# Mutational analysis of a nanobody against GrpE

The target is the nucleotide exchange factor GrpE from Spirochaetota.

Target sequence: MEKNMGDTGDKVETGEDVMKLVRNNEIKLTNILTKMVFLESSLDEILDKEEQENEKSFLSLIPIFDNLDAACNSALESENPELGKGLEIVKSKLLQYYSPQGLTPSAELGMKFDPRFHEAVGTAANSTEPGLISDVIVQGWLLAGKVLRFAKVIITT

Starting nanobody, numbered sequentially along its chain: EVQLVESGGGLVQPGGSLRLSCAASGVTLRNGYTGWFRQAPGKGREFVATHYSIDYFGRTNYADSVKGRFTISRDNAGNSVYLQMNSLRAEDTAVYYCLFWQYGDDDPGEDYEYWGQGTQVTVSS

All structures and binding effects described here are predicted by computation rather than measured.

## Trp101Phe, Gly109Ala and Asp111Gln

The first mutant alters CDR3 of the starting nanobody, which has no reliable placement from which to read contacts. The combination is predicted to be helpful and becomes the incumbent, the design on which subsequent mutants are built.

Phe101 rests against target Val138 and Lys152, while Ala109 only grazes target Leu59 and Leu148. Gln111 lies against target Arg149 and Lys152 and hydrogen bonds to the Phe150 backbone. Its longer, neutral side chain may help seat the loop, although no mutation is tested alone.

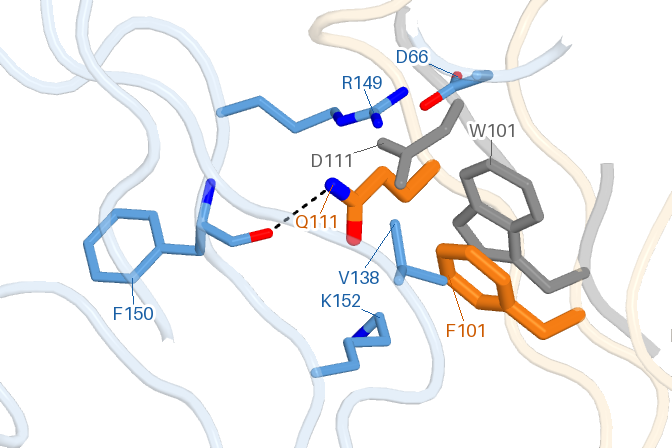
Trp101Phe and Asp111Gln, with old side chains in gray, new ones in orange, and target residues including Val138, Arg149, Phe150 and Lys152 in blue. Here and below, any dashes link polar atoms that lie close in one sampled model; the discussion ignores those that don't recur across predictions.

## Tyr33Arg, Tyr52Ala and Gln111Asp

In CDR1, Tyr33 contacts target Ile137 and Val138 and hydrogen bonds to the Ile137 backbone. In CDR2, Tyr52 touches target Ala70 and bonds to Asn73. Replacing both while restoring Asp111 is predicted to destabilize the complex greatly. No credible binding mode remains, perhaps partly because arginine suits the nonpolar Ile137 and Val138 poorly.

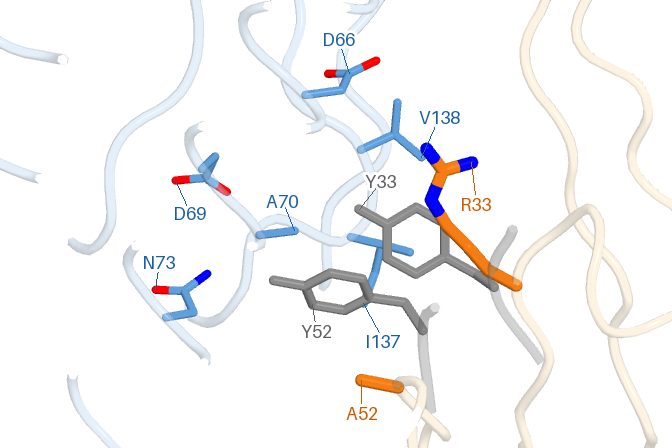
Tyr33Arg and Tyr52Ala overlaid on the incumbent's pose, near target Ala70, Asn73, Ile137 and Val138.

## Phe57Tyr and Phe101Lys

This mutant adds a hydroxyl to binder Phe57, which covers Ala70, Ala71 and Ser74 on a target helix, and replaces Phe101 with lysine. The pair is predicted to be very harmful. Its contacts are unresolved, but Lys101 might be repelled by target Lys152.

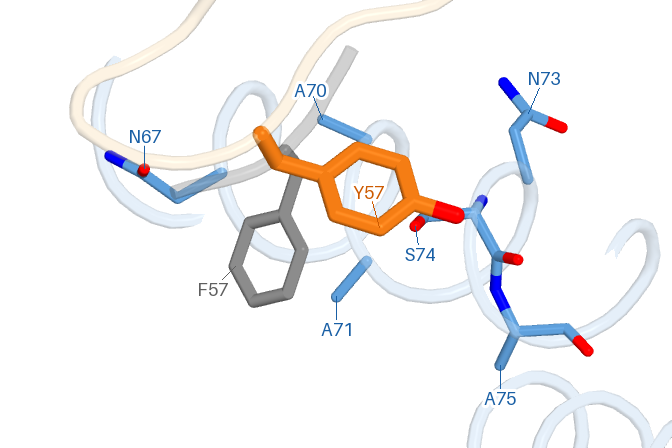
Phe57Tyr overlaid on the incumbent's pose, beside target Ala70, Ala71 and Ser74.

## Tyr33Asn, Thr50Phe and Phe57Glu

Polar side chains replace the binder rings facing target Ile137 and Ala70, while Thr50, which skims Ile137, becomes bulky. These mutations are predicted to destabilize the complex severely, leaving no dependable pose. Lost nonpolar packing is a plausible cause.

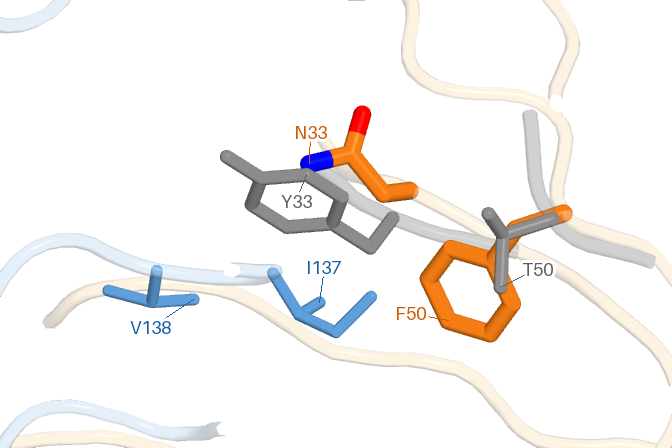
Tyr33Asn and Thr50Phe superimposed on the incumbent's pose, with target Ile137 and Val138.

## Tyr52His, Ile54Ala and Asp55Val

Binder Tyr52 changes along with two CDR2 neighbors: Ile54, which lies against target Asp66, Asn67 and Ala70, and Asp55, which hydrogen bonds to Asn67. The set is predicted to be harmful, and the nanobody's position becomes uncertain. Alanine offers less packing surface and valine's side chain cannot hydrogen bond, so both may loosen the hold on the helix.

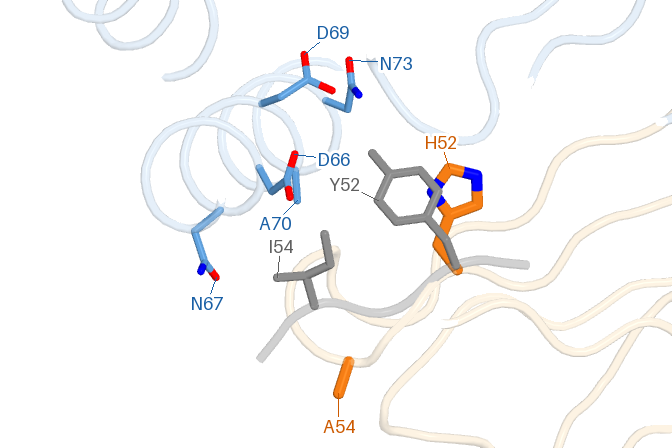
Tyr52His and Ile54Ala laid over the incumbent's pose, near target Asp66, Asn67, Ala70 and Asn73.

## Phe57Ile, Arg59Phe and Phe101Lys

Here binder Arg59, which touches target Asn73, becomes aromatic, while the rings at 57 and 101 are removed from beside target Ala70 and Val138. A large destabilization is predicted, with no settled orientation. Lys101 again could bring charge repulsion, though the CDR2 mutations may matter as much.

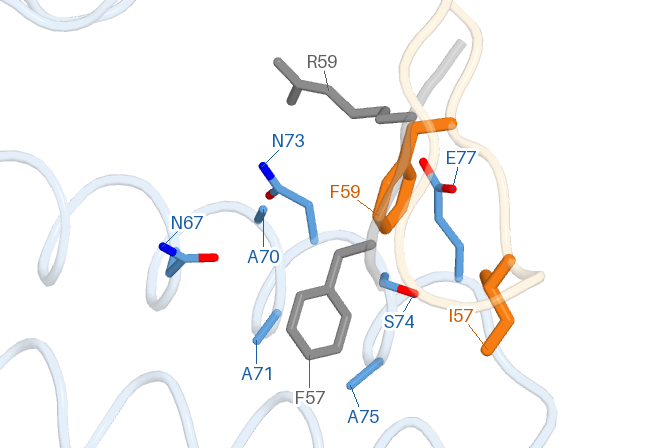
Phe57Ile and Arg59Phe overlaid on the incumbent's pose, near target Ala70, Asn73 and Ser74.

## Tyr33Leu, Tyr52Phe and Asp55Ser

The three binder residues replaced here hydrogen bond to target Ile137, Asn73 and Asn67, respectively. Their joint substitution is predicted to be harmful. No trustworthy interface emerges, suggesting that hydrophobic bulk and a short serine do not reproduce the original polar contacts.

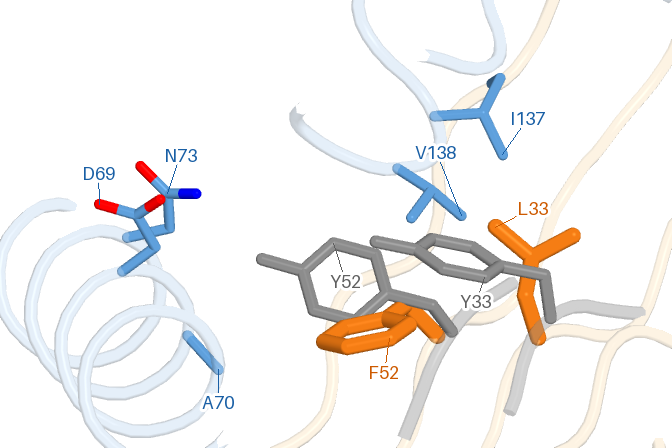
Tyr33Leu and Tyr52Phe with target Ala70, Asn73, Ile137 and Val138.

## Arg59Leu, Pro108Leu and Gln111Glu

Pro108 in CDR3 sits against target Leu59, Ile62 and Pro63. It becomes leucine, as does binder Arg59, while Gln111 turns acidic beside target Arg149 and Lys152. The mutant is predicted to be very harmful and cannot be placed reliably. Losing proline may relax the loop, and glutamate, despite its complementary charge, lacks glutamine's side-chain hydrogen bond donor.

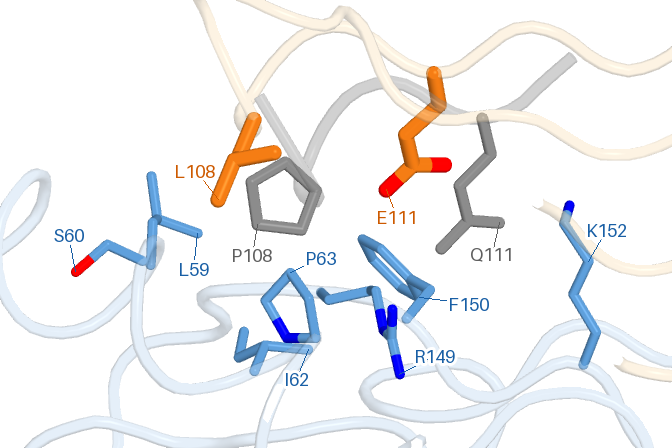
Pro108Leu and Gln111Glu with target Leu59, Pro63, Arg149, Phe150 and Lys152.

## Tyr33Met, Phe57Gly and Gly58Tyr

These mutations remove the binder rings over target Ile137 and Ala70 and add one at Gly58, which brushes target Ser74 and Glu77. Together they are predicted to destabilize the complex markedly. The binding geometry is undefined, but a ring at 58 seems unable to compensate for the two removed.

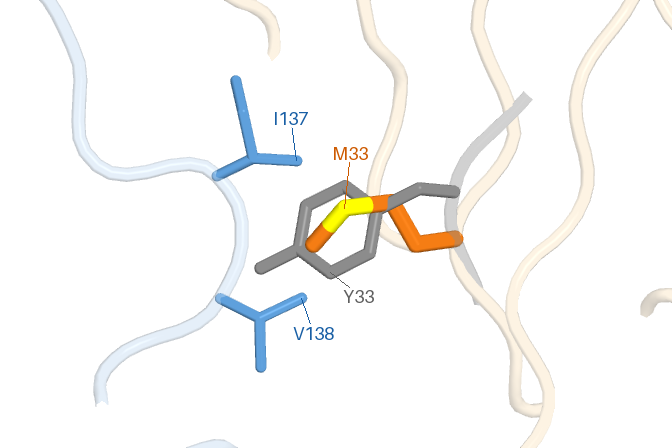
Tyr33Met beside target Ile137 and Val138.

## Tyr33Met and Ala109Tyr

Tyr33Met is now paired with enlargement of binder Ala109, which lightly touches target Leu59 and Leu148. This pairing is predicted to be very harmful and yields no convincing pose. Either the missing Tyr33 hydrogen bond or crowding at 109 could be responsible.

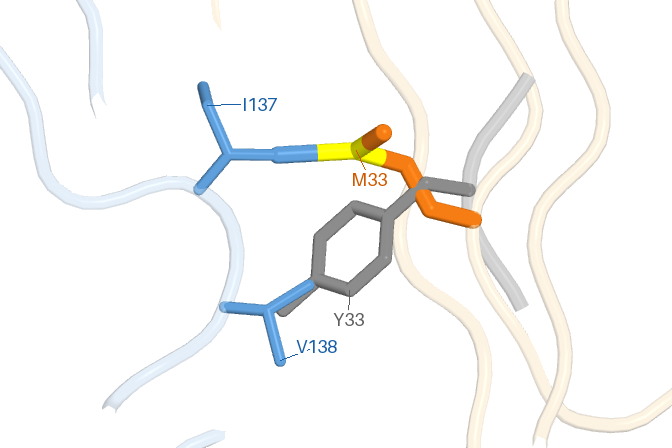
Target Ile137 and Val138 around the Tyr33Met mutation.

## Phe101Leu and Tyr103Phe

This mutant trims two CDR3 side chains: Phe101, against target Val138 and Lys152, and Tyr103, against target Asp66, Val138 and Arg149. It is predicted to stabilize the complex and becomes the incumbent.

Leu101 retains only Lys152, and Phe103 only Val138. Elsewhere, binder Tyr52 now hydrogen bonds to the backbone of target Asp66. The reduced contacts of the mutated residues do not explain the gain.

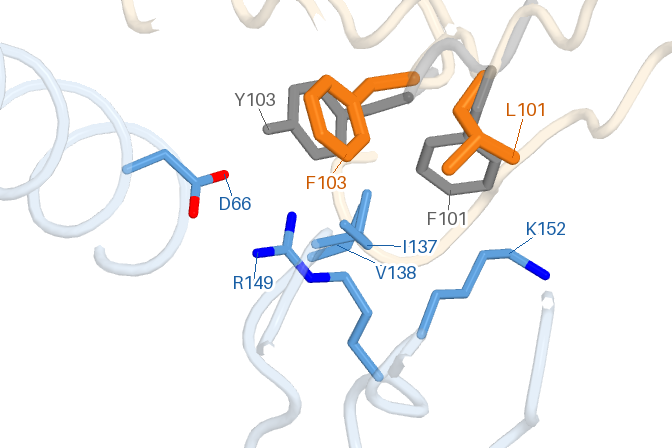
Phe101Leu and Tyr103Phe with target Asp66, Val138, Arg149 and Lys152.

## Ile54Val, Arg59Asn and Phe103Tyr

In the new incumbent, Ile54 meets target Asp66 and Asn67, Arg59 meets Asn73, and Phe103 meets Val138. Shortening the first two and restoring Tyr103 is predicted to be harmful.

Among target residues, Val54 keeps only Asn67, Asn59 still reaches Asn73, and Tyr103 contacts Arg149 and hydrogen bonds to Asp66. The shorter CDR2 side chains may cost more than that new bond supplies.

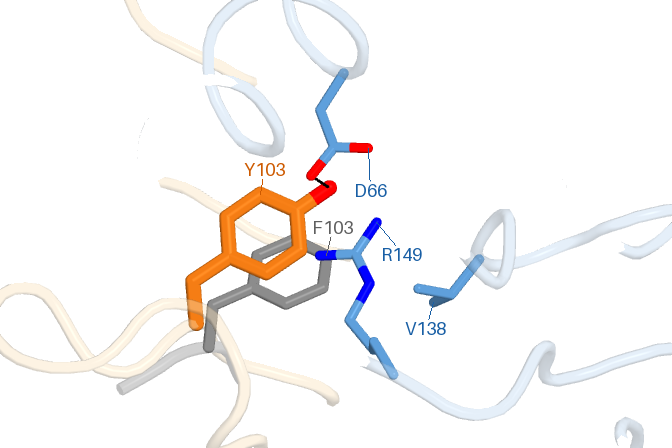
Phe103Tyr among target Asp66, Val138 and Arg149.

## Leu101Phe and Pro108Tyr

Aromatic residues replace binder Leu101, beside target Lys152, and Pro108, on target Leu59, Ile62 and Pro63. The exchange is predicted to destabilize the complex.

Phe101 regains target Val138 and Phe103 reaches Arg149, but Tyr108 holds only Pro63. Binder Tyr33 also loses its hydrogen bond, while Tyr52 and Gln111 lose their packing against target Ala70 and Lys152. Such scattered losses suggest a shift across the interface.

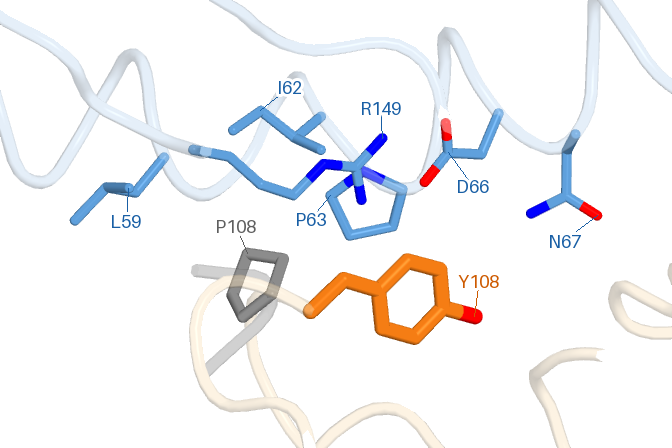
Pro108Tyr near target Leu59, Ile62 and Pro63.

## Phe103Tyr and Pro108Tyr

The same proline substitution now accompanies a hydroxyl added to binder Phe103, the neighbor of target Val138. The two are predicted to be harmful. Tyr108 contacts only target Leu59, and Tyr103 scarcely reaches target Asp66 and Arg149, consistent with a less snug CDR3.

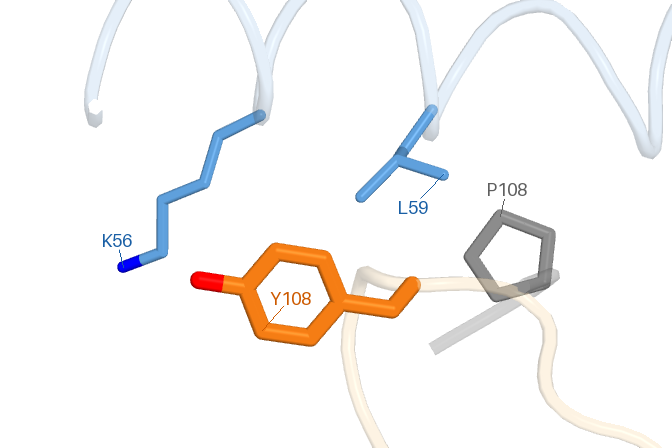
Pro108Tyr near target Lys56 and Leu59, with the incumbent laid onto the mutant's pose.

## Ile54Val, Pro108Tyr and Glu113Gln

Binder Glu113 forms a salt bridge with target Lys152 but also lies near the like-charged Glu119. Neutralizing it, alongside Ile54Val and Pro108Tyr on the helical face, is predicted to destabilize the complex greatly. No clear pose survives. Losing the salt bridge may add to the other mutations' costs, despite any relief of repulsion.

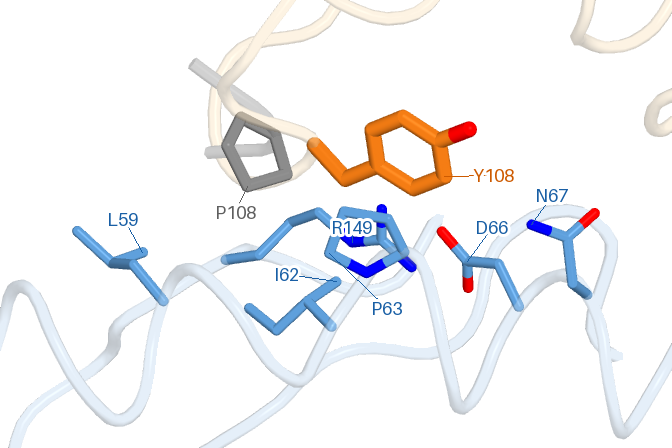
Pro108Tyr superimposed on the incumbent's pose, near target Leu59, Ile62 and Pro63.

## Arg59Asn, Leu101Phe and Pro108Tyr

This mutant repeats the Leu101Phe and Pro108Tyr pair and shortens binder Arg59, which rests on target Asn73. It is predicted to be very harmful, with no reliable placement. Since the pair alone does less damage, Asn59 appears unfavorable in this background, perhaps because it covers less of the helix.

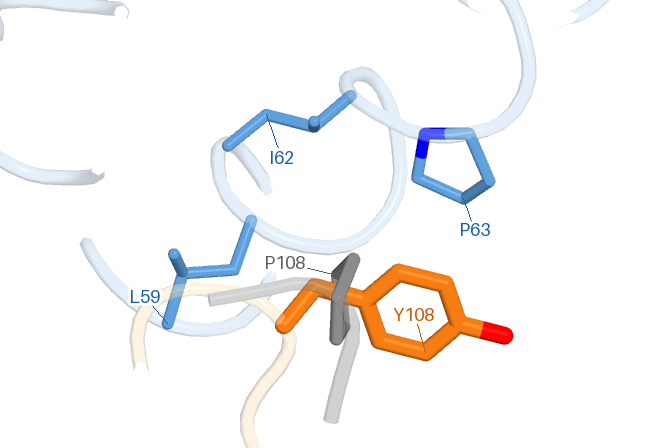
Pro108Tyr with target Leu59, Ile62 and Pro63.

## Tyr52Ser, Arg59Tyr and Phe103Tyr

Binder Tyr52, which touches target Ala70 and bonds to the Asp66 backbone, shrinks to serine. Tyrosines replace Arg59 and Phe103, the partners of target Asn73 and Val138. The combination is predicted to stabilize the complex and is carried forward.

Ser52 makes no persistent contact, but Tyr59 spans target Ala70 and Asn73, and binder Ile54 gains Ala70. Tyr103 stays on target Val138. The ring at 59 may take over helix packing from position 52, although the individual contributions are not separated.

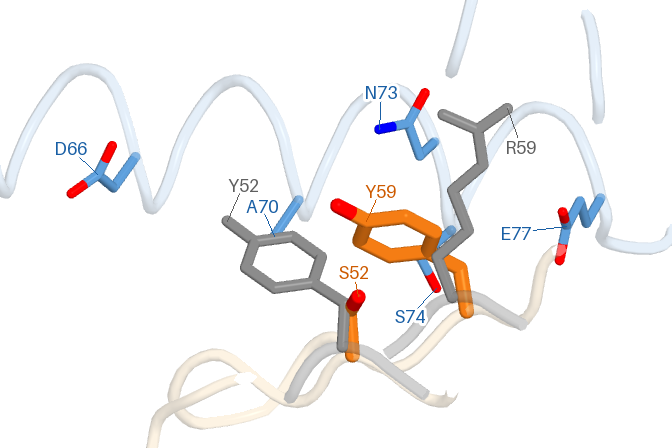
Arg59Tyr and Tyr52Ser with target Asp66, Ala70 and Asn73.

## The resulting design and the preferences of GrpE

This last mutant is the best overall: EVQLVESGGGLVQPGGSLRLSCAASGVTLRNGYTGWFRQAPGKGREFVATHSSIDYFGYTNYADSVKGRFTISRDNAGNSVYLQMNSLRAEDTAVYYCLFLQYGDDDPAEQYEYWGQGTQVTVSS

It differs from the start by Tyr52Ser, Arg59Tyr, Trp101Leu, Gly109Ala and Asp111Gln. Together these are predicted to stabilize the complex greatly, although confidence in the modelled interface is only moderate.

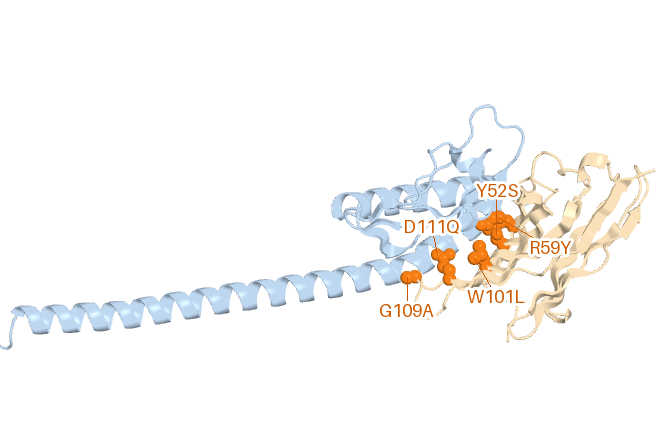
The final complex, with GrpE in pale blue, the nanobody in pale orange and side chains that differ from the start as orange spheres.

Along the target helix from Asn67 to Ser74, the predictions favor broad packing by binder Ile54, Phe57 and Tyr59, with hydrogen bonds from Asp55 and the Gly58 backbone. Target Ile137 and Val138 suit aromatic residues at binder positions 33 and 103, while target Leu59 and Pro63 suit a compact proline at 108.

Around target Lys152, the favored partners are a nonpolar residue at 101, an amide at 111 and an acid at 113. The nanobody framework contributes contacts that no mutant tests: Phe37 and Phe47 cover target Ile154, the Arg45 and Phe47 backbones pair with target Thr123, and Asn61 bonds to target Asp135.

The predictions argue against replacing binder Tyr33, Phe57 or Pro108, shortening Ile54, or placing lysine at 101. Each of these cautions rests on combined mutations, so it describes a recurring pattern rather than an isolated effect.